Student: The target is a PilT protein domain protein, possibly just one domain of it: MSRHRPYGRLLLDTHVLLWWLADGPELSGELKDRIDTELEVYVSAATVWELSIKAAAGKVTVPEDFSEVVLDGGVGELPIRLVHAQEAGALPLLHRDPFDRMLVAQARIEGLTLVTRDSAIHAYDVPVLAA

The starting design is a nanobody: EVQLVESGGGLVQAGGSLRLFCAASGFTFSNRTRAWLRQAPGKRREWVALILSDGKTYYAKSVKDRFTISRDNAKNTVSLQMNSLKPEDTAIYFCAKDDVVVSPDSDSWGQGTQVTVSS

Folding the sequences together gives this model.
Amino acid sequence: MSRHRPYGRLLLDTHVLLWWLADGPELSGELKDRIDTELEVYVSAATVWELSIKAAAGKVTVPEDFSEVVLDGGVGELPIRLVHAQEAGALPLLHRDPFDRMLVAQARIEGLTLVTRDSAIHAYDVPVLAA
Amino acid sequence: EVQLVESGGGLVQAGGSLRLFCAASGFTFSNRTRAWLRQAPGKRREWVALILSDGKTYYAKSVKDRFTISRDNAKNTVSLQMNSLKPEDTAIYFCAKDDVVVSPDSDSWGQGTQVTVSS
Repeated sequence: MSRHRPYGRLLLDTHVLLWWLADGPELSGELKDRIDTELEVYVSAATVWELSIKAAAGKVTVPEDFSEVVLDGGVGELPIRLVHAQEAGALPLLHRDPFDRMLVAQARIEGLTLVTRDSAIHAYDVPVLAA
Repeated sequence: EVQLVESGGGLVQAGGSLRLFCAASGFTFSNRTRAWLRQAPGKRREWVALILSDGKTYYAKSVKDRFTISRDNAKNTVSLQMNSLKPEDTAIYFCAKDDVVVSPDSDSWGQGTQVTVSS
């Protein structure tokens, strides 16, 4: 039996990323410390894509070159690959948000733990760290 | 309760300078990300400057090299020094607590301070 639990390899969802960058009270001190000390913390291109769509629609305001702000914050970039897209499209329709489905797919394929407050994500077979 | 109060706005001729201040109560600025945004008449609110919790700063291209964001943790304030002002800088300027991505529905900003730049 393979040990497939990716201890210490984190993928932040969109809200967790924003709360962490802002050093906001929405994240517990314990979770902030865990993210700060983790060797591998990633953000998906899907997250930047989602925020860019919302910004173009006037739903949020983001800094220019938001991708640079994110990477300078100390997280690693997780690009979207063809295998991620195929997996995301094949997921059961338990969650309708295509950006969240991409995060689940990437976490499964890359062996990452998805950090999220969305309890609906637990319905998928993916490691989750509750935010 | 969190309160943000912007000040320092006014009428200035093109090429002039202003310094805006944002004072906060009900929370501590130290190690918190802060932003300045602005809204011109008939336009959507846009970000202007950002200072991250580690002190790194970022600016909109339209204001880069003219504006400087800074933070004074002892006074629990953030400021925006605006030099070489242009008529297109005319706007209401807001300081925001939710600092990297800002929703129009957020309760995390003050009333704003008007900056008017005449030609």

How does it sit on the target?

Tutor: All structures and outcomes here are model predictions, so experiments might show something different. The binder's CDR3 loop lays V100 and V101 against a hydrophobic patch that includes target L18, L21, V62 and F66. In CDR2, L50, L52 and Y58 meet target V69, while K56 and Y58 hydrogen-bond to target D72. T33 in CDR1 rests on target A22, and framework residues L37 and W47 cover the target loop from T61 to E64.

Student: Does the replacement K56Y, in CDR2, improve binding, or is it a liability?

Tutor: It's predicted to be a severe liability. The lysine hydrogen-bonds to the backbone of target D72, and with tyrosine the binder cannot be placed reliably. A flexible, positive side chain may suit this acidic spot better than a ring. The starting sequence remains the working design.

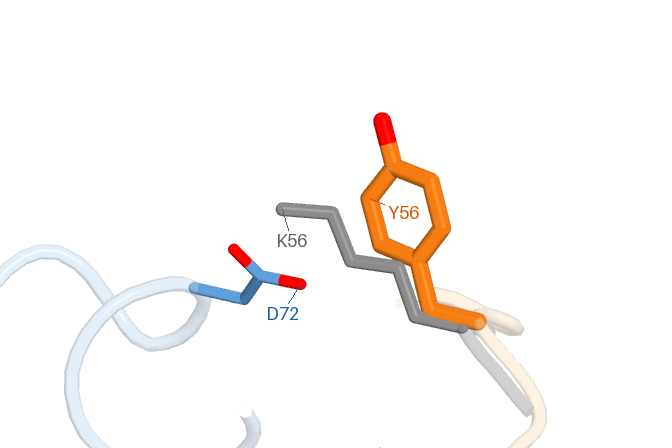
K56Y near target D72, with the old side chain gray, the new one orange and target residues blue. The close-ups each come from a single predicted structure, whose polar contacts are dashed; the text goes by what most predictions agree on, which may be fewer bonds.

Student: Does the D99I variant, changed in CDR3, retain less affinity than the working design?

Tutor: No, it's predicted to hold more. The aspartate has no stable contact, whereas isoleucine packs against target L21, A22, P63 and F66. It probably helps to replace a charge, which is costly to bury, with a side chain that extends the hydrophobic interface. Nearby, binder V100 gains target L18 and V60, while V101 loses target F66. D99I is carried forward.

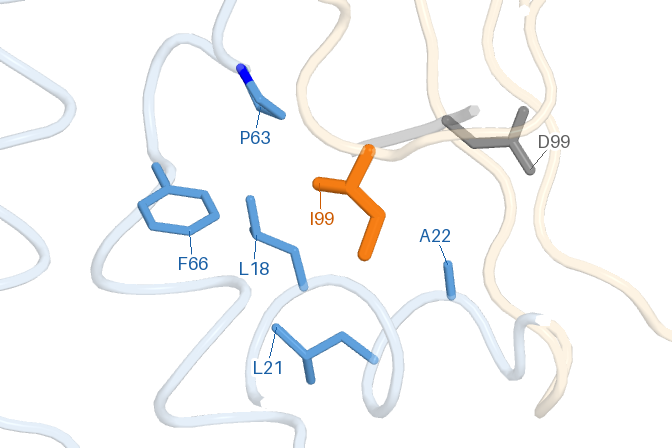
D99I with target L18, L21, A22, P63 and F66.

Student: True or false: adding N31I in CDR1 would outperform the working design.

Tutor: True, it's expected to bind better. The asparagine has no lasting partner, but isoleucine rests on target G24 and P25, a loop surface that plausibly suits a nonpolar group. Binder R32 gives up target P25, and S103 picks up target G58 and K59, so the benefit may not all be local. N31I joins the working design.

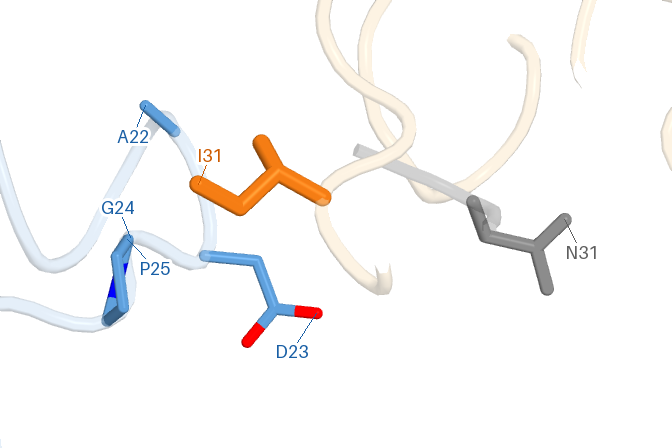
N31I beside target A22, D23, G24 and P25.

Student: Does V100F in CDR3 help binding or harm it?

Tutor: It greatly harms predicted binding. By this step CDR3 has shifted, and V100 sits where V101 starts out, among target L18, L51, V60, V62 and F66. Phenylalanine leaves no trustworthy binding arrangement, which suggests that the pocket cannot fit a ring. Valine stays.

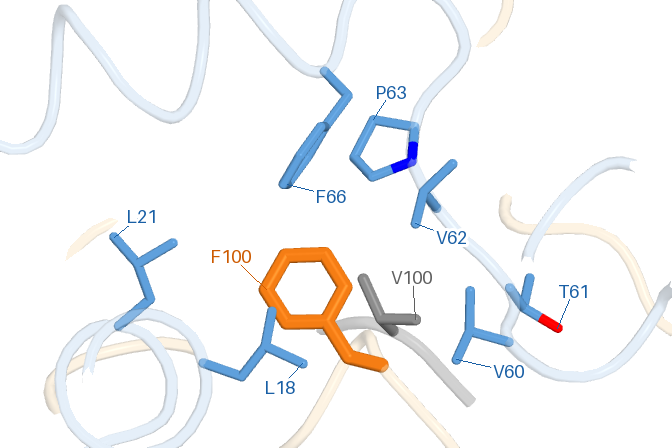
V100F with target residues including L18, V60, V62 and F66.

Student: Does the neighboring V101I variant retain less affinity?

Tutor: Yes, much less, as modelled. Binder V101 now makes a backbone-to-backbone hydrogen bond with target T61, and isoleucine keeps it. The contacts don't explain why one extra carbon costs so much. The replacement is dropped.

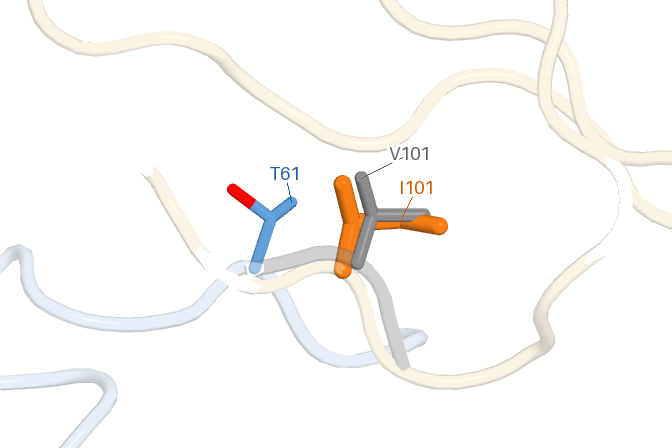
V101I next to target T61.

Student: True or false: D54G in CDR2, with V102F and S103T in CDR3, would outperform the working design.

Tutor: False, it's predicted to underperform. Position 54 has no firm contact either way. V102 only grazes target K59 and V60, and phenylalanine settles against the latter. T103 keeps the backbone bond to target K59 but loses the serine's packing there and its bond to target G58. Binder K56 also trades its bond to the backbone of target D72 for a salt bridge. This step cannot assign blame, and none of the three is kept.

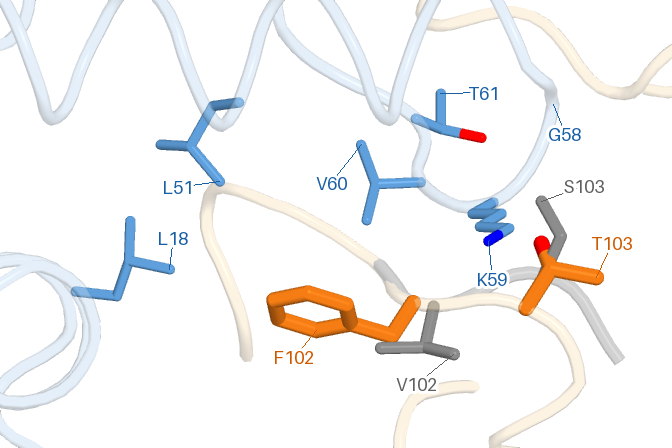
V102F and S103T with target residues including G58, K59 and V60.

Student: Does S103T alone improve binding, or is it a liability?

Tutor: Neither; it's computed to be about neutral. Threonine, also small and hydroxyl-bearing, preserves the contacts with target G58 and K59 and adds a bond to the latter's backbone. The previous loss therefore probably involves D54G, V102F or the combination. The working design keeps serine.

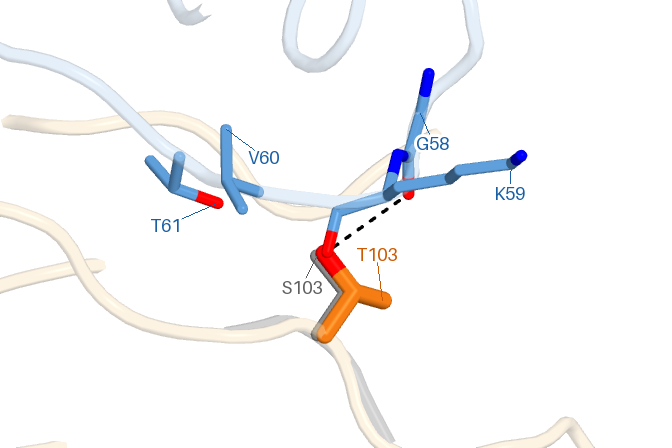
S103T along target G58, K59, V60 and T61.

Student: Does the V100L variant retain less affinity than the working design?

Tutor: Yes, its predicted affinity is far lower. Of the valine's pocket partners, leucine keeps only target L18. Distant contacts go too, including binder K97's salt bridge with target E26, although R32 gains one with target D23. Leucine and phenylalanine are both hydrophobic, so the pocket seems to require valine's compact, branched shape. V100 remains.

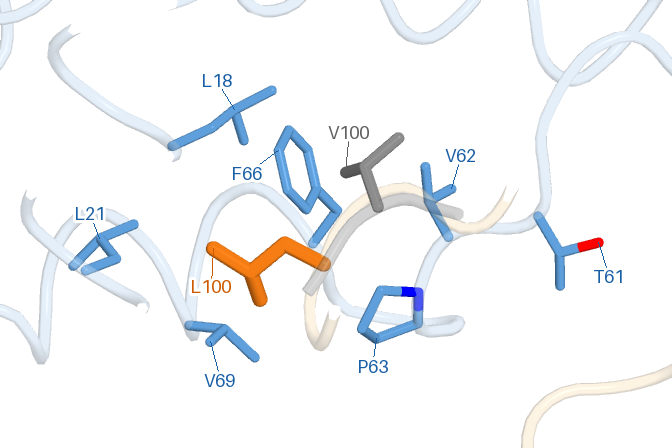
V100L with target residues including L18, L21, V62 and F66.

Student: True or false: Y58W in CDR2 would bind better than the working design.

Tutor: False, it's expected to do far worse. Tyrosine lies against target V69 and hydrogen-bonds to target D72, while the tryptophan variant has no dependable placement. The larger ring, lacking a hydroxyl, may be unable to do both jobs. Tyrosine stays.

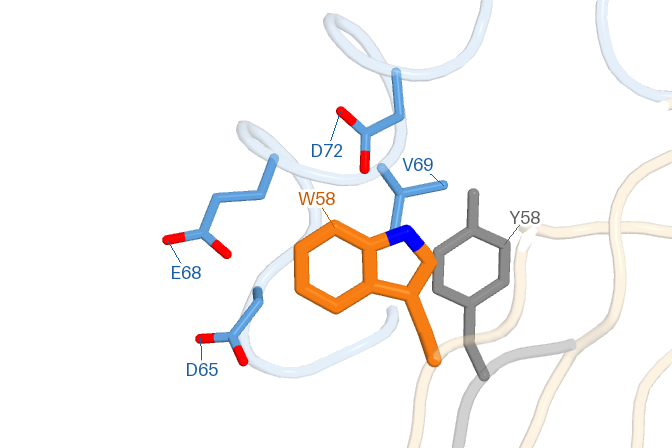
Y58W facing target D65, E68, V69 and D72.

Student: Is S53H, also in CDR2, an improvement or a liability?

Tutor: Neither; predicted binding is about the same. Serine touches target D23, and histidine adds packing on target A22 and a hydrogen bond to the backbone of target L21. Extra contacts need not pay, perhaps because polar groups must shed water to make them. S53H is not adopted.

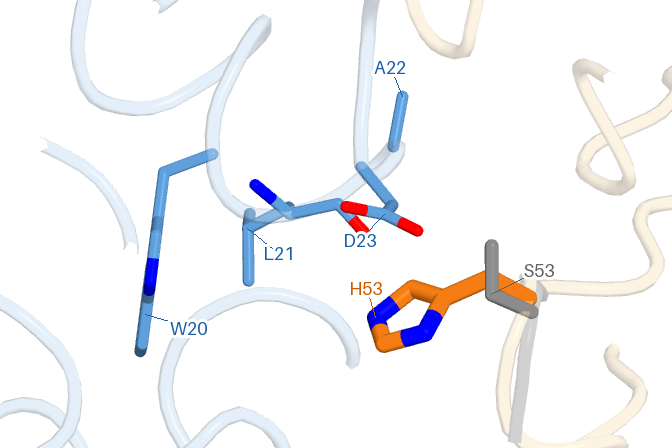
S53H beside target W20, L21, A22 and D23.

Student: Does a variant with T33V in CDR1, plus V100F and V102Q, retain less affinity?

Tutor: Yes, far less is predicted, and no reliable complex emerges. Valine lacks the hydroxyl that T33 can offer the backbone of target A22, while glutamine replaces a residue at the interface's fringe. V100F is very damaging alone and could account for the result, so the other two cannot be judged. All are discarded.

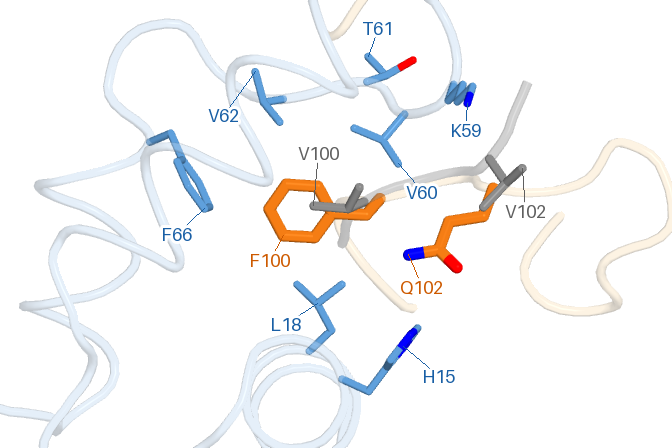
V100F and V102Q with target residues including L18, K59, V60 and F66.

Student: True or false: I31F would outperform the working design.

Tutor: False, its modelled binding is weaker. Isoleucine sits on target G24 and P25, but phenylalanine finds no stable contact, and binder V100 loses target F66. Fit apparently matters here as well as hydrophobicity. I31 is retained.

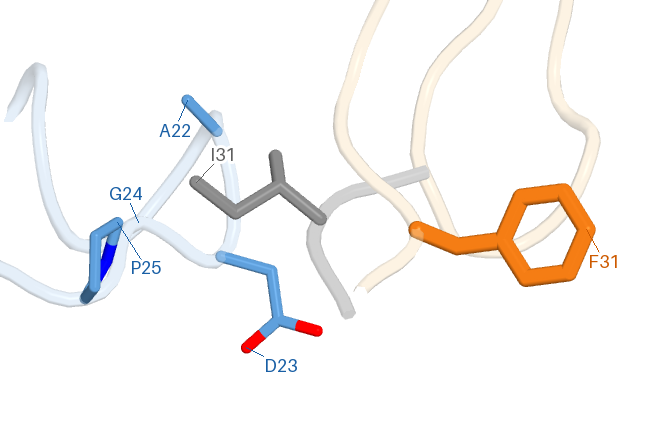
I31F near target A22, D23, G24 and P25.

Student: Do I31S, I99T and S103T together improve binding, or are they a liability?

Tutor: They're a large predicted liability. S31 leaves target G24 and P25 and merely brushes target D23. T99 holds target P63 and F66 but loses L21 and A22, and T103 loses the bonds to target G58 and K59. Since S103T alone is neutral, making both isoleucines smaller and polar is the likelier cause, though their shares are unknown. The working design is unchanged.

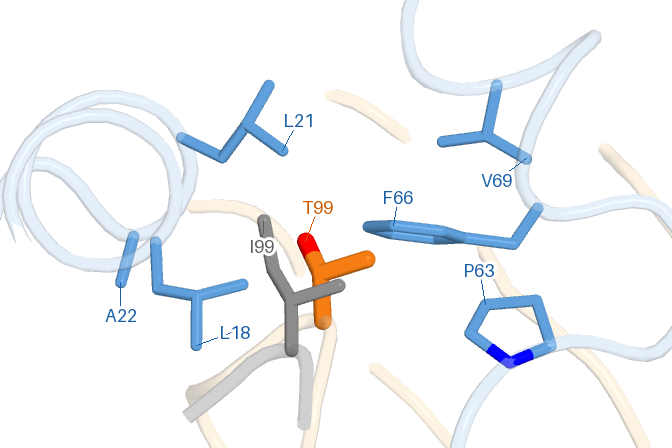
I99T with target residues including L21, A22, P63 and F66.

Student: Does combining S30D in CDR1, S53P in CDR2 and P104D in CDR3 leave less affinity?

Tutor: No, the variant is predicted to hold more. Proline keeps the serine's contact with target D23 and adds target A22. Histidine reaches that alanine too without benefit, so any help from proline might come from stiffening the loop. Positions 30 and 104 have no consistent contact before or after, and no single replacement can take the credit. All three are carried forward.

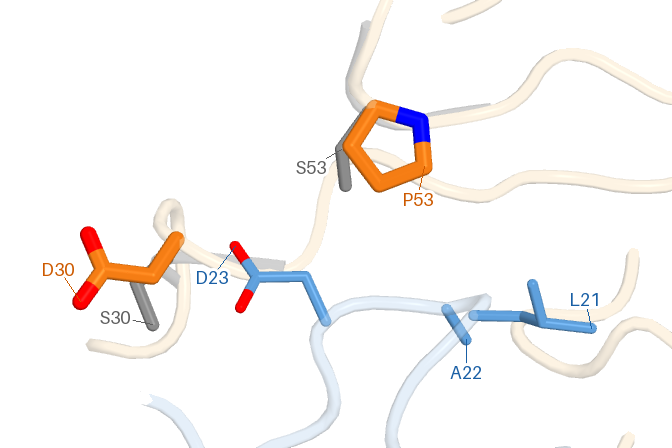
S53P and S30D with target L21, A22 and D23.

Student: True or false: the V101Y variant, changed in CDR3, would outperform the working design.

Tutor: False, it's predicted to underperform by a wide margin. Tyrosine keeps the valine's backbone bond to target T61, and binder R44 gains target G58, but binder V100 loses target L51. Extra bulk may disturb the loop, as it might with isoleucine, though the contacts don't establish that. V101 stays.

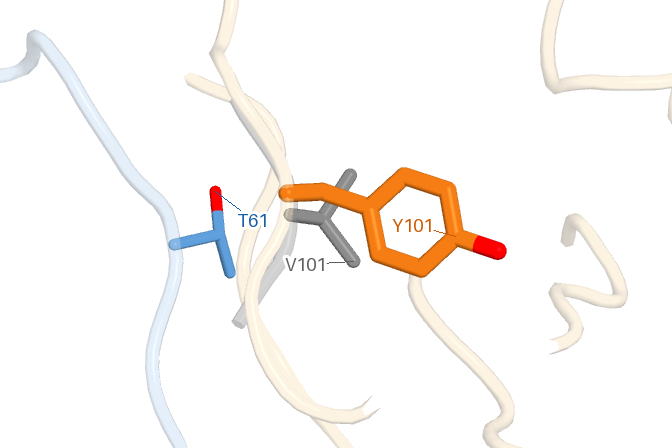
V101Y next to target T61.

Student: Does Y58R improve binding, or is it a liability?

Tutor: It's computed to be a major liability. Like tyrosine in the working design, arginine packs against target E68 and V69, and it swaps the hydrogen bond to target D72 for salt bridges with both acids. However, binder I31 loses target P25, and T33 loses its bond to target A22. Taken with Y58W, this suggests that tyrosine's particular geometry helps seat the whole binder. Y58 stays.

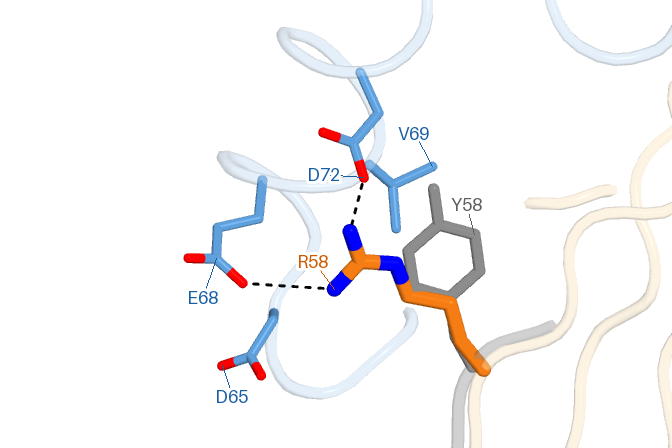
Y58R facing target D65, E68, V69 and D72.

Student: Which design is best overall?

Tutor: The one carrying S30D, N31I, S53P, D99I and P104D, which has a confidently modelled interface and is predicted to bind far better than the start: EVQLVESGGGLVQAGGSLRLFCAASGFTFDIRTRAWLRQAPGKRREWVALILPDGKTYYAKSVKDRFTISRDNAKNTVSLQMNSLKPEDTAIYFCAKDIVVVSDDSDSWGQGTQVTVSS

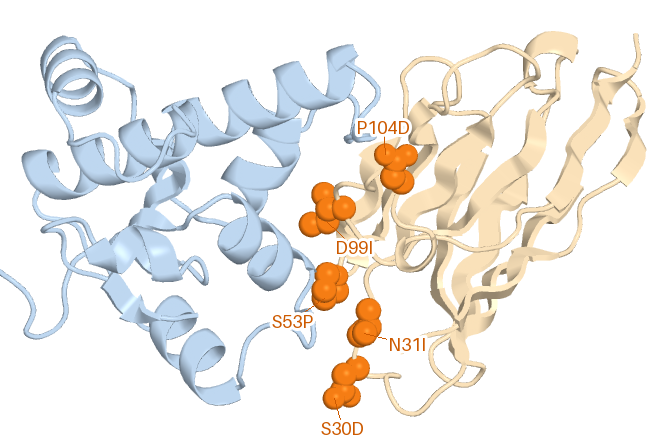
The final complex, with the target pale blue, the binder pale orange and side chains that differ from the start as orange spheres.

Student: What does this target want from a binder?

Tutor: The predictions favor closely fitted aliphatic side chains: valine at 100 in the pocket around target L18 and V62, isoleucine at 99 against target L21 and F66, and isoleucine at 31 on target P25. They favor tyrosine at 58 for target V69 and D72, valine at 101 bonding through its backbone to target T61, and serine or threonine at 103 beside target K59. Binder D30, P53 and D104 are supported only as a set. The predictions argue against enlarging 100 or 101, putting phenylalanine at 31 or tyrosine at 56, making 31 and 99 polar, and exchanging Y58 for more bulk or a positive charge.